The target was a transposase family protein from Hugenholtzia roseola, possibly just one domain of it.

Target sequence: MDFSLFISQMQDPRRRVGQRYPFDAMMWMIFLSIACGYESSRKMASFCKAQEDLFVRHFKLKHGVPSHVTFHSLLFHLNSHLFCDAF

Starting nanobody (both chains numbered sequentially): QVQLVESGGGLAKPGGSLRLSCVATGTIVSISTMGWYRQAPGKDRELVAEIFISGSTDYADSVKGRFTISRDDAKNAVYLQMSDLKSEDTAVYYCNIIRFKIGESWLESSSYWGQGTRVTVSS

The two are predicted to dock like this:
């Protein structure tokens, strides 16, 4: 099962709040950051910032790359919905 | 090591339809941005449509509402459905895939191009 299919089966936990970044893009940025060794919201934000042109271009981001607060907020919501405390 | 095979080009009448296909062989490319470009005689290669890693799409203004890009990641394929064809759509169409690799601490990319498939729209 590839990651695209996995994401497509998930529901965005940020429903009913304005969404600056598409859910699929956020999940891809989290996955790629972890795969490159950046496992905290601050490191994810730093990683995406260091490669900002790549992420903005290829994820069609209109507002630059996410801040660490943006990553933290999504990861927090995912934990509360997944019954998993491994974060 | 990624090889792209395009098909589906040919001769069409104005108002007609064609479906271009591009299949990537070799290493599986599930993490990629895919697109179609075209080059008419005497002109620069131009973007026609892209489908990004996030699933979002983008189209040249000249083809909006007439062309649709899609992808099938299980087949490592990207498609361009062309409808309401016009003579100005006559060009060689090129498939492009940008494959992303995970380095030790860095995301790397490589761009791959097909050989091109000719589309001719004439009355």
């Amino acid at each position: 099962m590839d990651f695209s299919l996995f994401i497509s089966q998930m529901q965005d936990p940020r429903r009913r709040v304005g969404q600056r970044y598409p859910f699929d893009a956020m999940m891809w940025m989290i996955f790629l950051s972890i795969a490159c060794g950046y496992e905290s919201s601050r490191k994810m934000a730093s990683f995406c910032k260091a490669q900002e042109d790549l992420f903005v271009r290829h994820f069609k981001l209109k507002h630059g790359v996410p801040s660490h607060v943006t990553f933290h907020s999504l990861l927090f919501h995912l934990n509360s919905h997944l019954f998993c405390d491994a974060f | 090591q990624v090889q792209l095979v395009e098909s589906g080009g040919g001769l069409a009448k104005p108002g007609g339809s064609l479906r271009l296909s591009c299949v990537a062989t070799g290493t599986i490319v599930s993490i990629s941005t895919m697109g179609w470009y075209r080059q008419a005689p005497g002109k620069d290669r131009e973007l026609v449509a892209e489908i990004f890693i996030s699933g979002s799409t983008d189209y040249a203004d000249s083809v909006k509402g007439r062309f649709t890009i899609s992808r099938d990641d299980a087949k490592n394929a990207v498609y361009l459905q062309m409808s309401d064809l016009k003579s100005e759509d006559t060009a060689v169409y090129y498939c492009n895939i940008i494959r992303f690799k995970i380095g030790e601490s860095w995301l790397e990319s490589s761009s791959y191009w097909g050989q091109g498939t000719r589309v001719t729209v004439s009355s």

All structures and outcomes here were computed by a model, and none was measured in an assay.

## Mutant 1: S54A/E104G

S54 in CDR2 lay against target A25 and F59, while E104 in CDR3 grazed target C36. S54A/E104G rendered the binder more potent in the prediction, and this mutant became the reference. A54 met target D24 and F59, and G104 skimmed target A35 and C36. Losing a hydroxyl and a charge beside largely nonpolar surfaces may have helped, though neither mutation was tested alone.

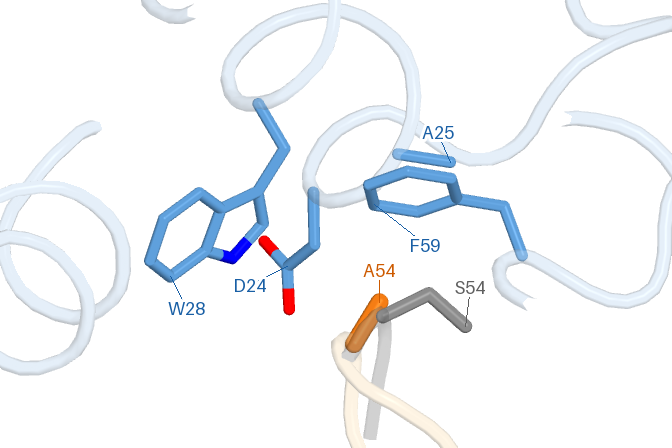
S54A beside target D24, A25, W28 and F59, with the old side chain gray, the new one orange and target residues blue. Only one of the repeated predictions is pictured each time, with dashes for its possible hydrogen bonds; some don't hold up in repeat predictions, and the text doesn't count them.

## Mutant 2: I98D/S105N

In CDR3, I98 touched target H58, and S105 rested on target Y38 with a backbone hydrogen bond. When I98D/S105N was introduced, the modelled complex was tighter, so both mutations entered the reference. D98 formed a salt bridge with target R57, while N105 kept serine's contacts. The new charge pair was the likeliest explanation.

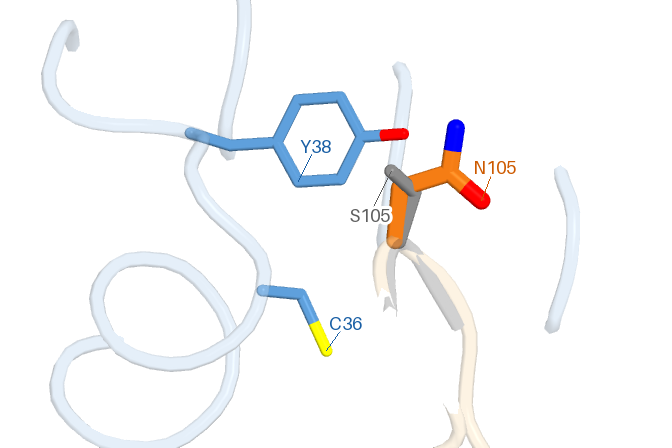
S105N with target C36 and Y38.

## Mutant 3: N105V/W106V

N105 held target Y38, and W106 only brushed target C36, F47 and Q51. Introducing N105V/W106V sharply decreased predicted affinity. The valines kept those contacts, although binder L107 lost its packing against target Q51. Two β-branched residues in a row may have strained the loop.

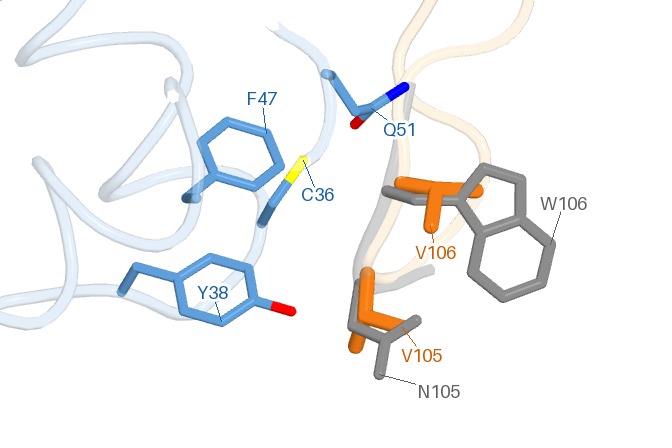
N105V/W106V with target C36, Y38, F47 and Q51.

## Mutant 4: R99G/L107M

In CDR3, R99 grazed target H58, whereas L107 nestled among target L32, C36, F47, Q51, L54 and F55. Once R99G/L107M was made, the computed interaction was badly undermined. G99 had no lasting contact, and M107 lost target C36 and F55. Unbranched methionine may have filled the pocket less well, and glycine may have loosened the loop.

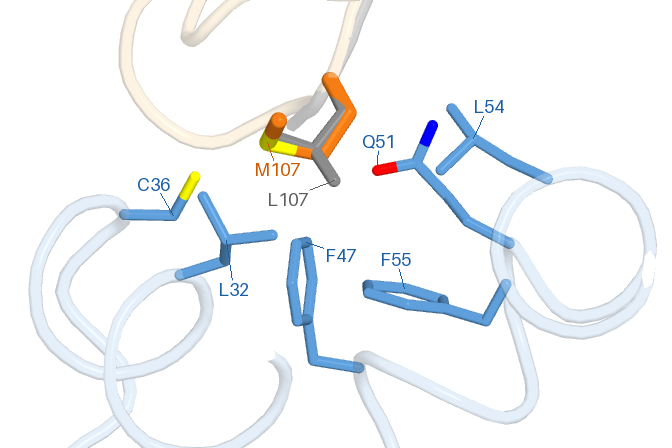
L107M among target L32, C36, F47, Q51, L54 and F55.

## Mutant 5: G104Y/L107K

G104 skimmed target A35 and C36, and L107 filled the neighboring hydrophobic pocket. Per the model, G104Y/L107K probably lowered affinity. The binder took a different pose, with neither new residue in stable contact. The cost of burying lysine's charge was a plausible cause, though tyrosine's bulk could have contributed.

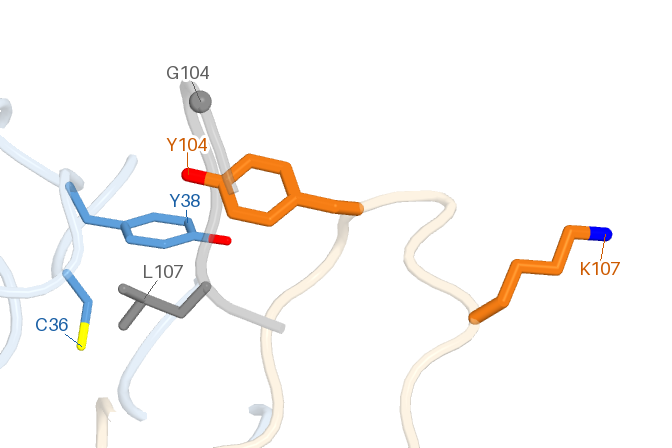
G104Y/L107K with target C36 and Y38, the old binder overlaid on the new pose.

## Mutant 6: T33Y/E50L

T33 in CDR1 hydrogen-bonded to target H58, and E50 in CDR2 formed a salt bridge with target R57. T33Y/E50L rendered the binder far less potent in the model. Y33 leaned on target R57 and H58 without the hydrogen bond, and L50 made no lasting contact. Nonpolar bulk was apparently a poor trade for those polar interactions.

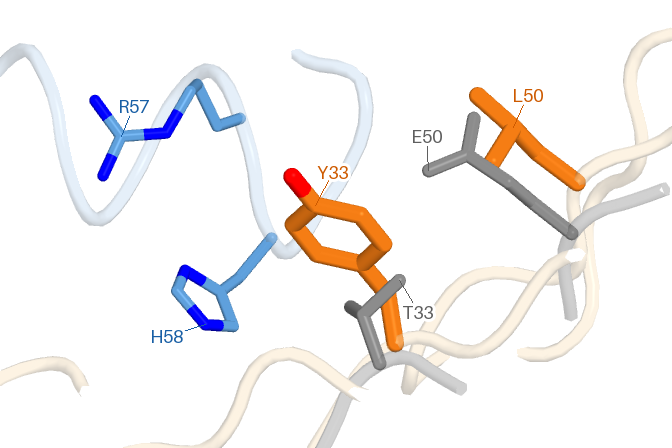
T33Y/E50L with target R57 and H58.

## Mutant 7: S32R/I53L

S32 in CDR1 grazed target H58, while I53 in CDR2 sat against target W28, H58 and F59. When S32R/I53L was introduced, the predicted complex was weaker. R32 remained peripheral, and L53 lost target H58. Isoleucine's branching may have fitted this aromatic cluster better, or arginine may have been unwelcome near target R57 and K60.

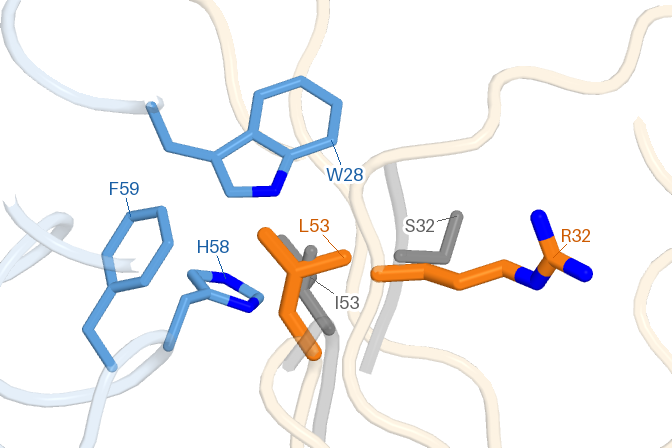
S32R/I53L with target W28, H58 and F59.

## Mutant 8: F52S/F100T

F52 in CDR2 contacted target H58 and K60, and F100 in CDR3 covered target L32, L54 and H58. Introducing F52S/F100T decreased computed affinity. S52 kept only target K60, while T100 lost target L32 but hydrogen-bonded to target H58. That bond and some new CDR1 contacts apparently could not repay the lost hydrophobic coverage.

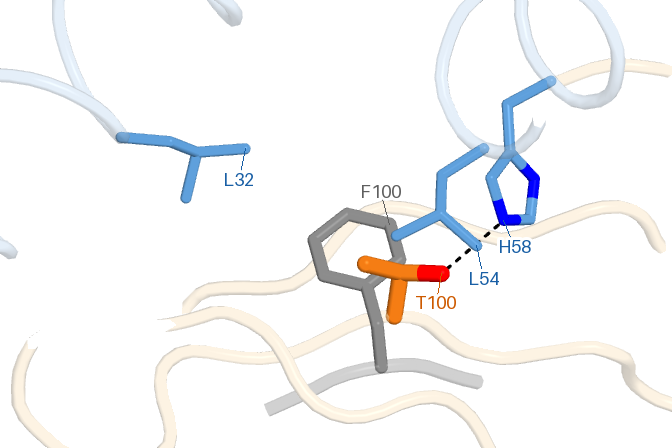
F100T with target L32, L54 and H58.

## Mutant 9: D58E/N105W

D58 in CDR2 formed a salt bridge with target K60, and N105 lay against target Y38. Once D58E/N105W was made, the modelled interaction was severely undermined. E58 kept the bridge, while W105 retained the backbone hydrogen bond but no longer rested against target Y38. This pointed tentatively to tryptophan being too bulky there.

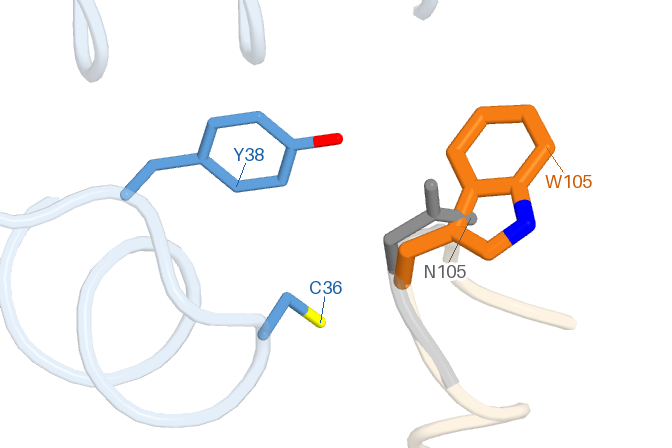
N105W with target C36 and Y38.

## Mutant 10: F52I/D98N

F52 touched target H58 and K60, and D98 paired with target R57. Per the model, F52I/D98N probably lowered affinity. I52 kept its neighbors and added target F59, while N98 touched target H58 but lost the salt bridge. Since asparagine is roughly aspartate without the charge, this supported a role for the acid, although packing also shifted elsewhere.

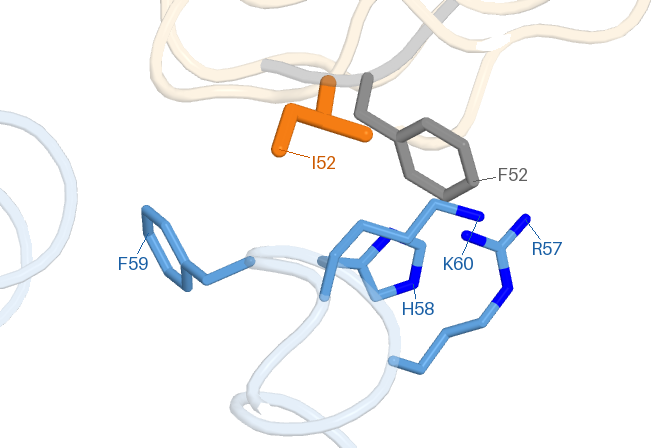
F52I with target R57, H58, F59 and K60.

## Mutant 11: W106F/S109Y

W106 brushed target C36, F47 and Q51, and S109 in CDR3 grazed target L54. W106F/S109Y rendered the binder less potent in the prediction. F106 kept the same light contacts and Y109 settled against target L54, but binder D98 lost its bridge to target R57. Accommodating tyrosine may have disturbed that more valuable contact.

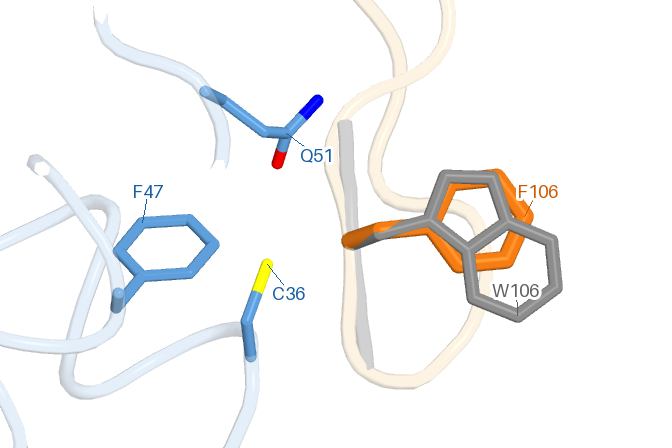
W106F with target C36, F47 and Q51.

## Mutant 12: I53L/W106D

I53 lay against target W28, H58 and F59, with W106 at the rim of the L107 binding pocket. When I53L/W106D was introduced, the computed complex was much weaker. L53 again lost target H58, D106 no longer reached target F47, and binder L107 lost target C36. The drop exceeded that of mutant 7, which shared I53L, suggesting that an acid suited this rim poorly.

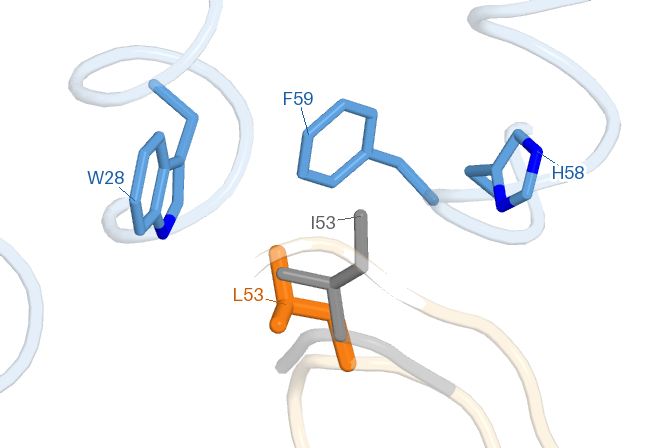
I53L with target W28, H58 and F59.

## Mutant 13: M34T/F100L

M34 in CDR1 had no stable target contact, while F100 covered target L32, L54 and H58. Introducing M34T/F100L increased predicted affinity, making this the reference. T34 stayed off the interface, and L100 kept phenylalanine's partners. Binder T33 and I53 gained hydrogen bonds to the backbone of target H58. Slimmer leucine may have let the loops seat closer, or T34 may have adjusted them from within.

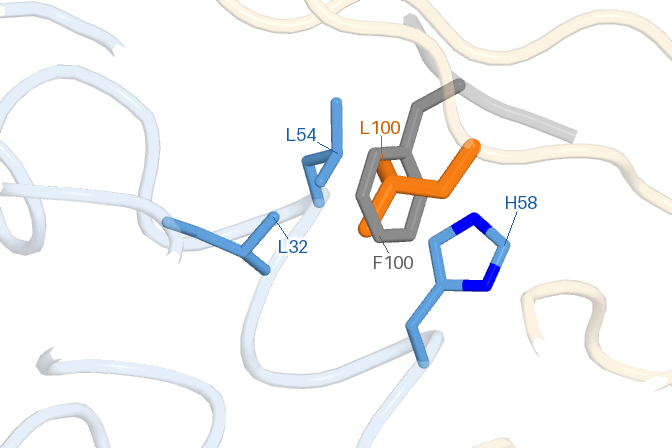
F100L with target L32, L54 and H58.

## Mutant 14: W106G/E108S

In the new reference, W106 rested on target A50 and Q51, and E108 in CDR3 grazed target L54. Once W106G/E108S was made, the modelled interaction was about as strong as before, and the reference was kept. Both new residues made only glancing contacts, and binder N105 lost its packing against target Y38. The tryptophan ring thus seemed dispensable here, so missing bulk alone was unlikely to explain the earlier drops.

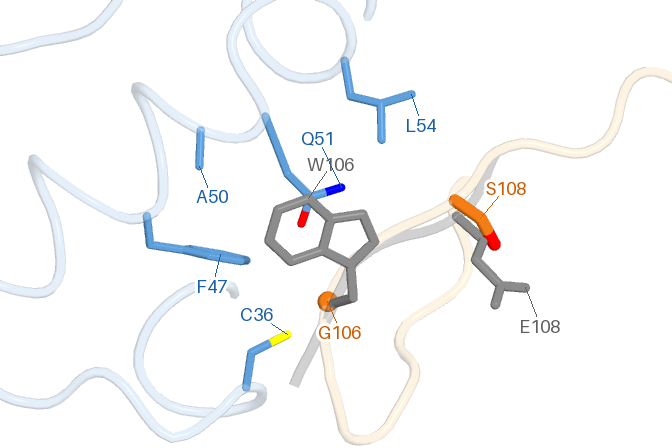
W106G/E108S with target C36, F47, A50, Q51 and L54.

## Mutant 15: S56N/N105R

S56 in CDR2 skimmed target K60, and N105 held target Y38. Per the model, S56N/N105R probably lowered affinity a great deal. No reliable binding pose emerged, so contacts could not explain the result. A long, charged residue at 105 may have been disruptive, but S56N could not be excluded.

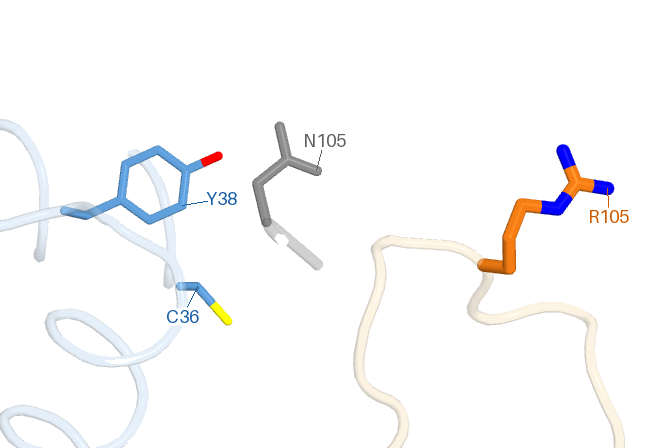
N105R with target C36 and Y38, the mutant overlaid on the reference pose.

## Mutant 16: L107R/E108D

L107 filled its pocket and made a backbone hydrogen bond to target Q51, while E108 grazed target L54. L107R/E108D rendered the binder far less potent in the model. The pose shifted, neither new residue held the target, and binder N105 let go of target Y38. As with lysine, the pocket probably could not accommodate a charge.

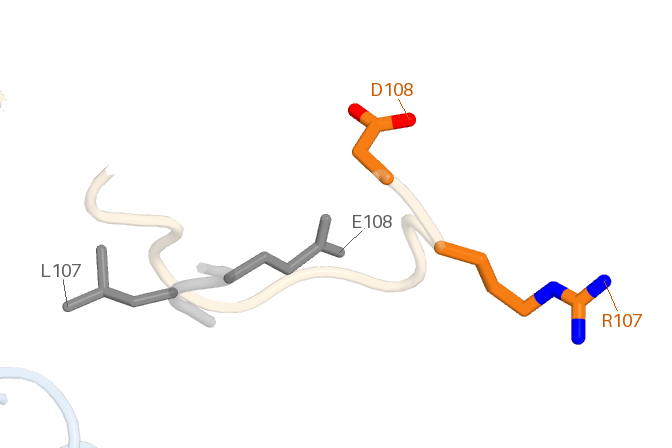
L107R/E108D with the old binder overlaid on the new pose and no target residue near enough to draw.

## Mutant 17: D58W/G104R

D58 lay against target K60, and G104 skimmed target A35 and C36. When D58W/G104R was introduced, the predicted complex was essentially no different, so neither mutation was kept. W58 only grazed target K60, and R104 only grazed target C36. Both positions appeared peripheral enough to tolerate large side chains.

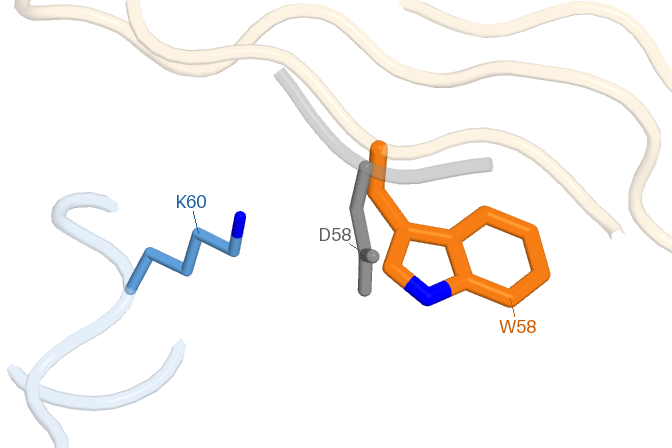
D58W with target K60.

## Mutant 18: L100F/W106D

L100 contacted target L32, L54 and H58, and W106 rested on target A50 and Q51. Introducing L100F/W106D greatly decreased computed affinity. F100 traded target L54 for F59, and D106 hydrogen-bonded to target Q51. Binder T33 lost its bond to the target H58 backbone, and binder A54 lost target D24 and A25. The ring may have pushed these loops away, and aspartate at 106 was again suspect.

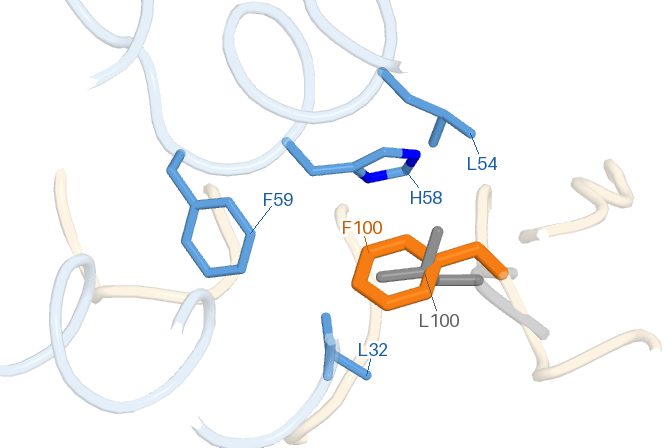
L100F with target L32, L54, H58 and F59.

## Mutant 19: S30W/F52A

S30 in CDR1 brushed target S4 and W28, while F52 lay against target R57, H58 and K60. Once S30W/F52A was made, the predicted interaction was roughly preserved, and the reference stood. W30 settled against target W28, A52 touched target F59 and K60, and binder E50 gained a salt bridge with target K60. Either these gains offset the missing ring, or F52 mattered less than its contacts implied.

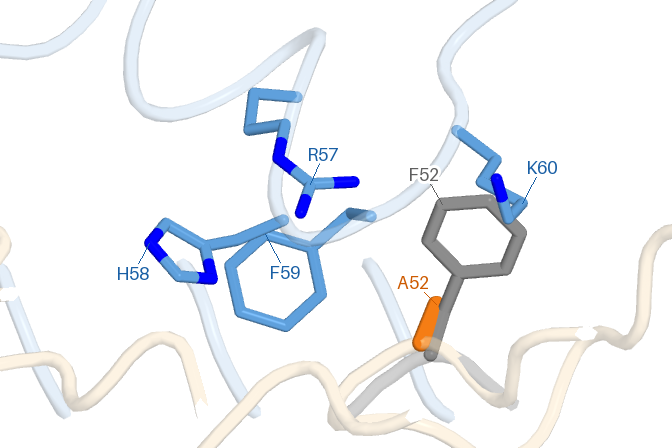
F52A with target R57, H58, F59 and K60.

## The best design and what the predictions favored

Mutant 13 was the best overall. It carried M34T/S54A/I98D/F100L/E104G/S105N, had a confidently modelled interface, and was predicted to bind far better than the starting nanobody.

Final sequence: QVQLVESGGGLAKPGGSLRLSCVATGTIVSISTTGWYRQAPGKDRELVAEIFIAGSTDYADSVKGRFTISRDDAKNAVYLQMSDLKSEDTAVYYCNIDRLKIGGNWLESSSYWGQGTRVTVSS

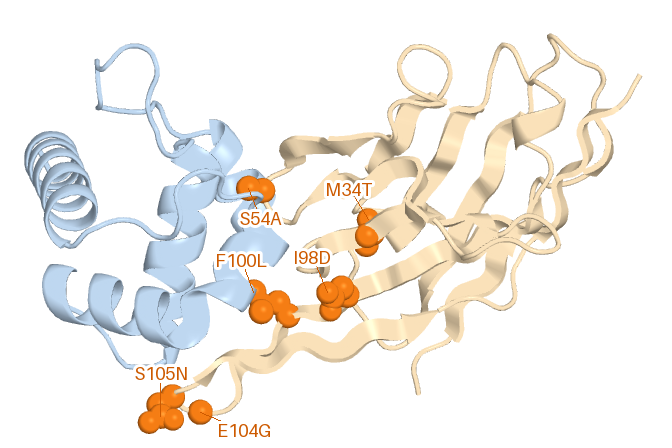
The final complex, with the target pale blue, the binder pale orange and the side chains changed from the start as orange spheres.

The predictions favored hydrophobic side chains of the right shape at the center, though all mutations came in pairs and individual roles remained inferences. Binder L107 filled the pocket of target L32, C36, F47, L54 and F55, while L100 covered target L32, L54 and H58. Binder I31, I53 and A54 covered the patch around target W28 and F59.

Beside these, the model favored acids at binder 50 and 98 facing target R57, and a small hydrogen-bonding residue, T33, at target H58. Small polar residues also seemed to suit binder 105, next to target Y38. Binder 58 and 104 were more permissive, and the rings at 52 and 106 could each be removed in one pairing.

The changes to avoid, by these predictions, were positive charge or methionine at binder 107, aspartate at 106, leucine at 53, valine or long side chains at 105, and anything that cost a salt bridge to target R57.